Researcher: The target is an M20/M25/M40 family metallo-hydrolase from an unclassified Streptomyces.

Target sequence: MTPVAAPETQPPRAEVKAAVELYLALHRAPELSGAEHATAALLADRLTALGLTVHRGLAGTPSFLAELRNGPGPTVLIRTELDALPVTEATGLPYASTVPGAMHACGHDLHAAAALGVVSVLNDY

Starting minibinder: QSRRFFVRHFDADEFLRRFSKSIVIRIKGDDDDDDDAKAAAPQLIALQQAFMLEIAKELGDTNAAALEDATAYFRRLGRHLFENFYFYPRRRR

The two are predicted to dock like this:
């Protein structure tokens, strides 16, 4: 019943690679608060592909609930944010924002990609 | 562990109206024991932080100083992950 101790286990390589790909996709295509339609769709598609049930259309916004039944153990809610900031990215990175005037400068793309990584590990159990 | 991380009554519409820039991933367990949730939370947070650090490494930054800066930034972001995990409390004694 007790979850595997995360500090003693490196994230599996396949799930890390998937998280990197998701991070890159999110970072290249930032969306501002209230307009995160493509971001939400991408995350919903990935969670659906992982076998979660996705409930869209809640609260009249791009936000959604995804659910996974994990068997024995506690119920946990993980929140992650969708929005980027109205900041022009001038980093010169090969994966920099393709959207003028918008950038994930607060790291929400990283939080989301890593959160789905966690879910992918829990789902494999 | 703080009482502000417990969700007394989960209503997805109400939760997402309050946190409208968010998604919520509900990992539903068979046992809504808040002590088990408190034990699991640090492990899940550490795993998410480990993913963040591995993403930094995979982005190909082989410069030790730049990797160190990115790692420190991602650790700082990871310290706030605790506020993004919510748990169901059991009935009060």
């Amino acid at each position: 019943m007790t979850p595997v101790a995360a500090p003693e286990t490196q994230p599996p390589r396949a799930e890390v690679k998937a998280a990197v790909e998701l991070y890159l996709a999110l970072h290249r295509a930032p969306e501002l608060s209230g307009a995160e339609h493509a971001t939400a769709a991408l995350l919903a598609d990935r969670l659906t592909a992982l076998g979660l049930t996705v409930h869209r259309g809640l609260a009249g916004t791009p936000s959604f609930l995804a659910e996974l039944r994990n068997g024995p153990g506690p119920t946990v809610l993980i929140r992650t944010e969708l929005d980027a900031l109205p900041v022009t990215e001038a980093t010169g990175l090969p994966y920099a924002s393709t959207v003028p005037g918008a950038m994930h400068a607060c790291g929400h793309d990283l939080h989301a990609a890593a959160a789905l990584g966690v879910v992918s590990v829990l789902n494999d159990y | 562990q703080s009482r502000r991380f417990f969700v007394r009554h989960f209503d997805a519409d109400e939760f997402l109206r309050r946190f409208s820039k968010s998604i919520v991933i509900r990992i539903k367990g068979d046992d809504d024991d808040d002590d088990d949730a408190k034990a699991a939370a640090p492990q899940l947070i550490a795993l998410q932080q480990a993913f963040m650090l591995e993403i930094a490494k995979e982005l190909g930054d082989t410069n030790a100083a730049a990797l160190e800066d990115a790692t420190a930034y991602f650790r700082r972001l990871g310290r706030h992950l605790f506020e993004n995990f919510y748990f169901y409390p059991r009935r009060r004694r």

Modeller: All structures and binding changes here are computed predictions, not laboratory measurements.

Researcher: The binder's strand residue I23 rests against target L43, F64, T80 and L82. What does I23->M do?

Modeller: Predicted binding is essentially unchanged, so the starting design remains the incumbent. Methionine keeps the backbone hydrogen bond to target T80 and trades L82 for L47, A112 and L116. This pocket apparently accepts either hydrophobic shape.

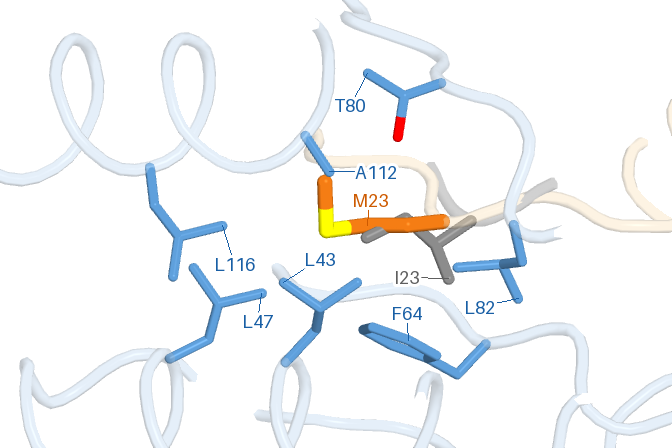
Binder I23->M, with the old side chain gray, the new one orange, and target residues including L43, F64 and L116 blue. In every panel, a dashed line is a polar contact in that particular model; the text follows the consensus of the predictions, so the two can differ.

Researcher: What about K21->H, I25->K and Q43->D together? Binder K21 forms a salt bridge with target D83, I25 contacts target L47 and V119, and Q43 grazes target V4.

Modeller: This design is predicted to bind far worse. It cannot be placed reliably, so its contacts are unknown. Putting lysine among hydrophobic residues and removing the salt bridge are both plausible costs.

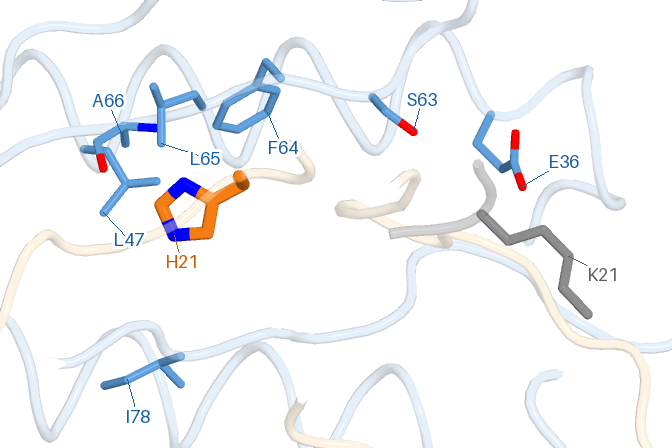
Binder K21->H, overlaid on the earlier pose, with target residues including E36, S63 and F64.

Researcher: A70, in the binder's third helix, has no consistent target contact. How does A70->L fare?

Modeller: It is predicted to improve binding, and this design becomes the incumbent. Leucine just brushes target Y95, while binder L77 gains contact with target G107. A larger hydrophobic side chain may help seat the helix, though these contacts explain little.

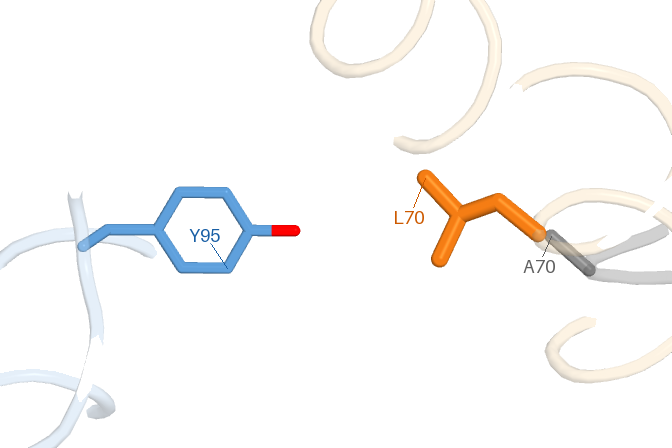
Binder A70->L with target Y95.

Researcher: The binder's loop residue F19 lies against target R79. What happens with F19->G?

Modeller: The design is predicted to bind much worse. Glycine has no lasting target contact, and the binder's first helix loses its A12 contact with target L65 and its D13 hydrogen bond to target A59. Losing the ring and adding flexibility probably unsettle this region.

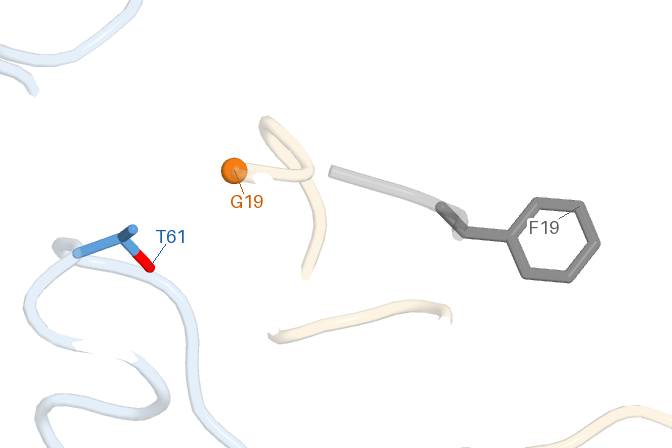
Binder F19->G with target T61, the old binder overlaid on the new pose.

Researcher: Take L47->W, Q48->L and A50->M in the binder's second helix. L47 touches target P11, V118 and V121, Q48 hydrogen-bonds to the backbone of target H111, and A50 meets target P11.

Modeller: Together they are predicted to impair binding. Their packing partners persist, and M50 adds target Q10, but leucine cannot make glutamine's hydrogen bond. That loss, or crowding by the larger residues, may be responsible.

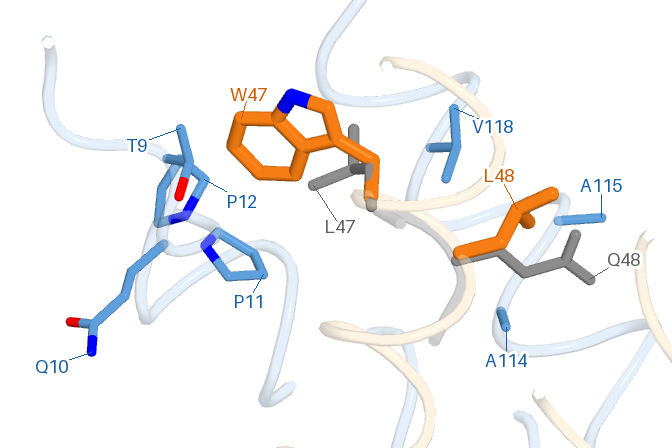
Binder L47->W and Q48->L with target residues including P11, A114 and V118.

Researcher: And F10->M, K28->P and D30->N? Binder F10 covers target L65 and L77, K28 makes backbone hydrogen bonds with target L68 and N70, and D30 forms a salt bridge with target R69.

Modeller: These are predicted to impair binding severely. M10 loses that packing, P28 loses those hydrogen bonds, and N30 loses the salt bridge. Proline lacks a backbone amide hydrogen and likely disrupts strand pairing, but its share cannot be separated.

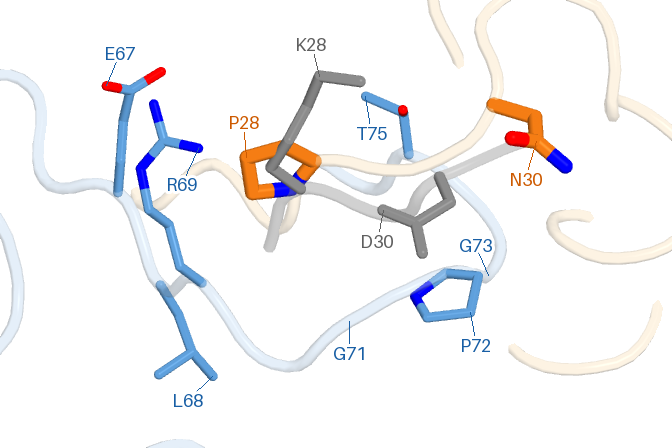
Binder K28->P and D30->N with target residues including L68, R69 and G73.

Researcher: What of D34->E, D69->H and R90->Y? None of these binder positions touches the target consistently.

Modeller: The combination is predicted to bind better, and all three join A70->L in the incumbent. H69, in the third helix, meets target L93, while E34 and Y90 remain without stable contacts. Binder D31 also gains a backbone hydrogen bond with target T75. Histidine may suit a leucine neighbour better than charged aspartate does, but no substitution can be credited alone.

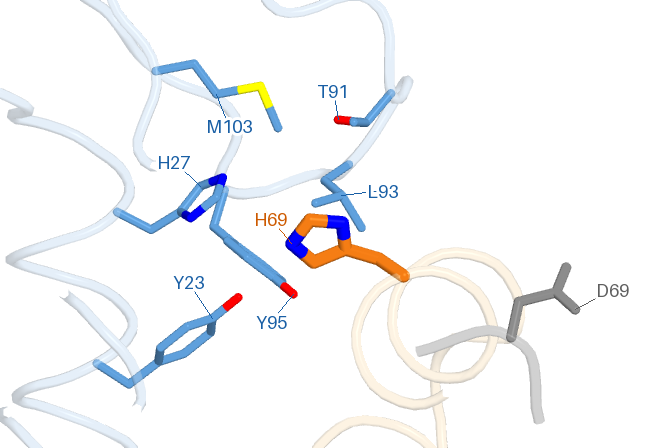
Binder D69->H with target residues including L93 and Y95, the old binder overlaid on the new pose.

Researcher: F51, in the binder's second helix, nestles among target residues including P11, V16, A19, A114, V118 and V121. What does F51->A give?

Modeller: A design predicted to bind worse. Alanine reaches only target A114, probably leaving a largely hydrophobic pocket between the target's helices underfilled.

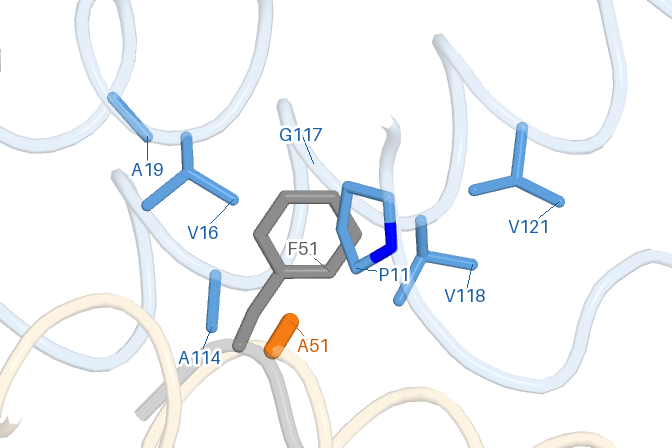
Binder F51->A with target residues including V16, A114 and V118.

Researcher: Earlier in that helix, binder A37 skims target P74, T75 and V76. How about A37->Q?

Modeller: It is predicted to impair binding. Glutamine settles against target P74, while binder D31 loses both its contact there and its backbone hydrogen bond with target T75. The longer side chain may displace the neighbouring binder loop.

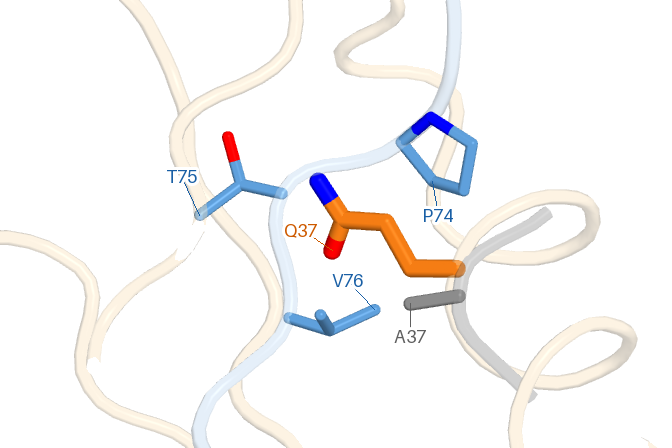
Binder A37->Q with target P74, T75 and V76.

Researcher: F15, in the binder's first helix, leans on target R79. What follows from F15->W?

Modeller: The binder is predicted to bind worse. Tryptophan instead contacts target L58, A59, S63, F64 and L65, hydrogen-bonding to S63. Binder F10 and A12 both lose target L65, so the larger ring seems to gain contacts at its neighbours' expense.

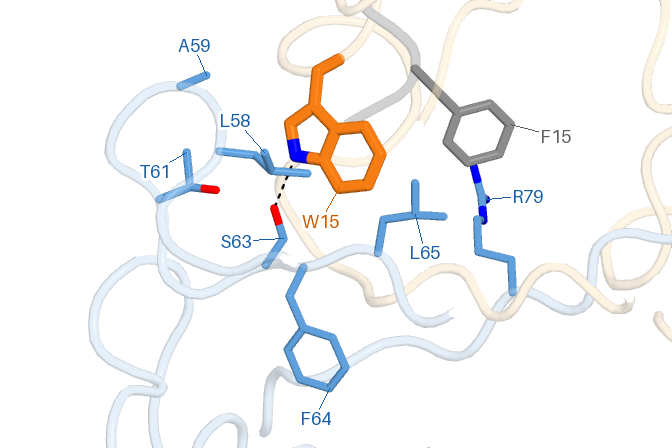
Binder F15->W with target residues including S63, L65 and R79.

Researcher: Consider A12->P, V24->G and K28->S. Binder A12 touches target L65, V24 touches target L65 and L77, and K28 pairs with the target backbone at L68 and N70.

Modeller: This set is predicted to impair binding. P12 keeps its contact, the backbone pairing survives, and S28 adds a hydrogen bond to target E67. G24 loses valine's packing, a plausible cost since glycine also favors strands less, though the other substitutions may contribute.

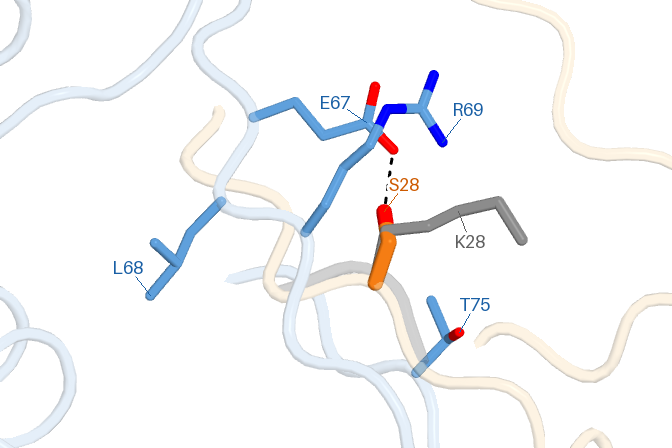
Binder K28->S with target E67, L68, R69 and T75.

Researcher: Returning to binder F19, beside target R79, what does F19->L do?

Modeller: It is predicted to impair binding, though less than glycine does. Leucine still touches target R79. Both results suggest that bulk helps, but that a flat aromatic ring suits arginine's charged group better.

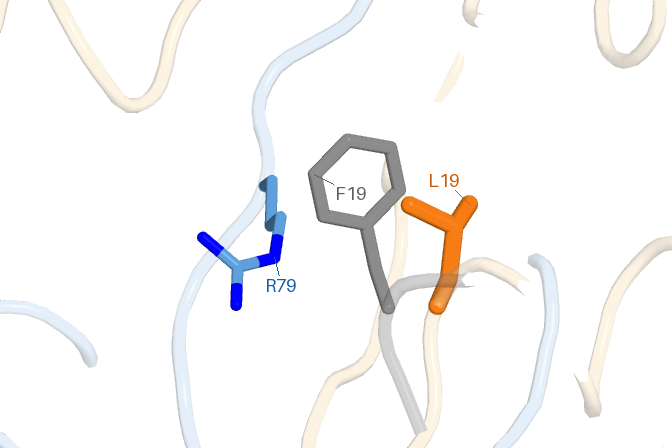
Binder F19->L with target R79.

Researcher: How do R26->D, F85->W and P89->G fare? Binder R26 forms a salt bridge with target E67, F85 contacts target R79, E81 and H111, and P89 rests on target T75.

Modeller: The resulting design is predicted to bind worse. D26 keeps its backbone pairing but puts a negative charge beside target E67, W85 shifts to target I78, and G89 loses its contact. Repulsion and altered packing could both matter.

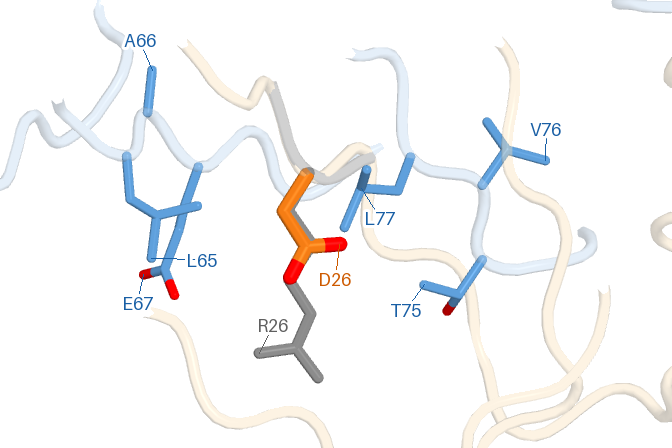
Binder R26->D with target residues including A66, E67 and L77.

Researcher: And D31->Y, F51->L and F85->Y? Binder D31 makes backbone hydrogen bonds with target G73 and T75, F51 fills the pocket between the target's helices, and F85 contacts target R79, E81 and H111.

Modeller: They are predicted to impair binding. Y31 loses those hydrogen bonds, L51 no longer reaches target E15, A19 or V121, and Y85 only grazes target L77 and I78. An underfilled pocket would agree with F51->A, but any of these losses could contribute.

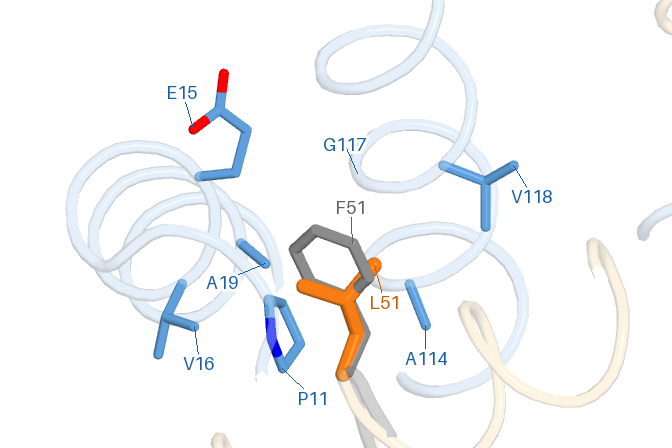
Binder F51->L with target residues including V16, A19 and V118.

Researcher: What about I25->Y, K28->W and R79->M? Binder I25 contacts target L47 and V119, K28 pairs with target L68 and N70, and the binder's own R79 has no regular target partner.

Modeller: This design is predicted to bind far worse. Y25 adds packing with target I78 and A115, and W28 lies along target E67, L68 and R69, but the binder's first helix loses contacts. Tyrosine may be too bulky and polar for its site, although its effect is not isolated.

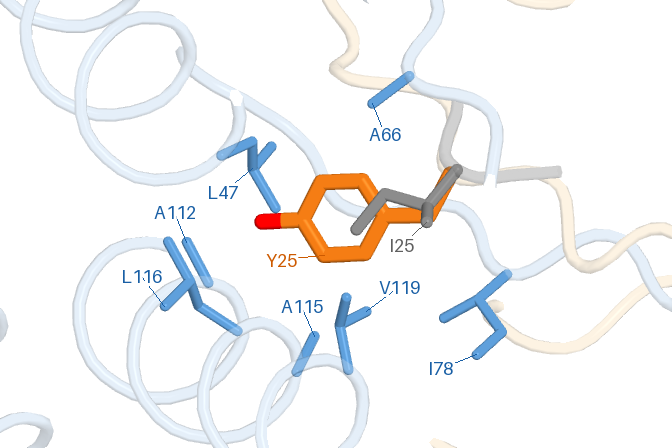
Binder I25->Y with target residues including L47, I78 and V119.

Researcher: The binder's loop residue F10 covers target L65 and L77. What does F10->V do alone?

Modeller: It is predicted to impair binding. Valine, like methionine earlier, holds no stable target contact, and binder A12 and D13 lose theirs. Phenylalanine's reach and broad face probably help anchor this region.

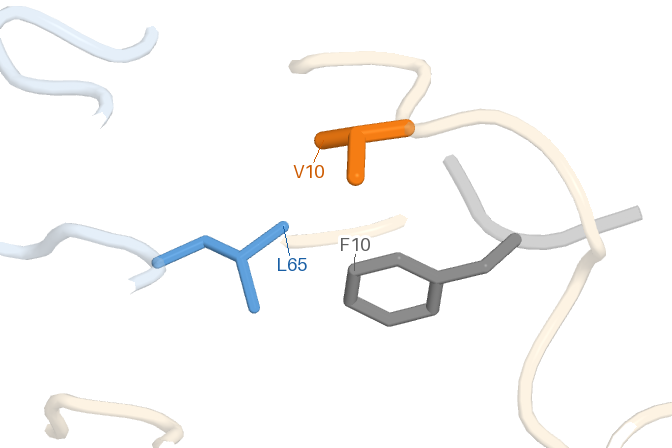
Binder F10->V with target L65, the old binder overlaid on the new pose.

Researcher: Which design is best overall?

Modeller: The incumbent carrying D34->E, D69->H, A70->L and R90->Y. It is predicted to bind better than the start, with a confidently modelled interface in which binder L70 now lies against target Y23 and L110.

Its sequence: QSRRFFVRHFDADEFLRRFSKSIVIRIKGDDDDEDDAKAAAPQLIALQQAFMLEIAKELGDTNAAALEHLTAYFRRLGRHLFENFYFYPYRRR

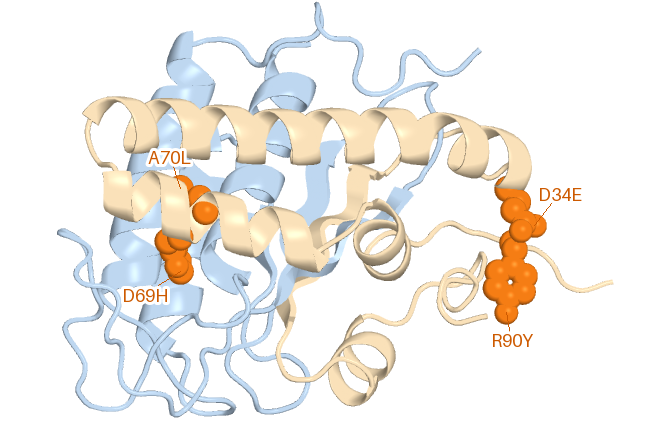
The whole final complex, with the target pale blue, the binder pale orange, and side chains differing from the start as orange spheres.

Researcher: What does this target want from a binder?

Modeller: The predictions favor a binder strand paired through its backbone with target F64 to N70 on one side and V76 to T80 on the other. Its preferred side chains appear to be isoleucine or methionine at 23, branched hydrophobic residues at 24 and 25, and a positive charge at 26 facing target E67.

Around that strand, they favor phenylalanine at binder positions 10, 15, 19 and 51, a small residue at 37 and leucine at 70. Histidine at 69 and a hydrogen-bond donor at 48 may help, though their support, like that for positions 24 to 26, comes only from combined substitutions.

The predictions suggest avoiding proline or glycine in the strand, charge in its hydrophobic sites, smaller replacements for the aromatic anchors, and extra bulk that gains contacts by displacing neighbours.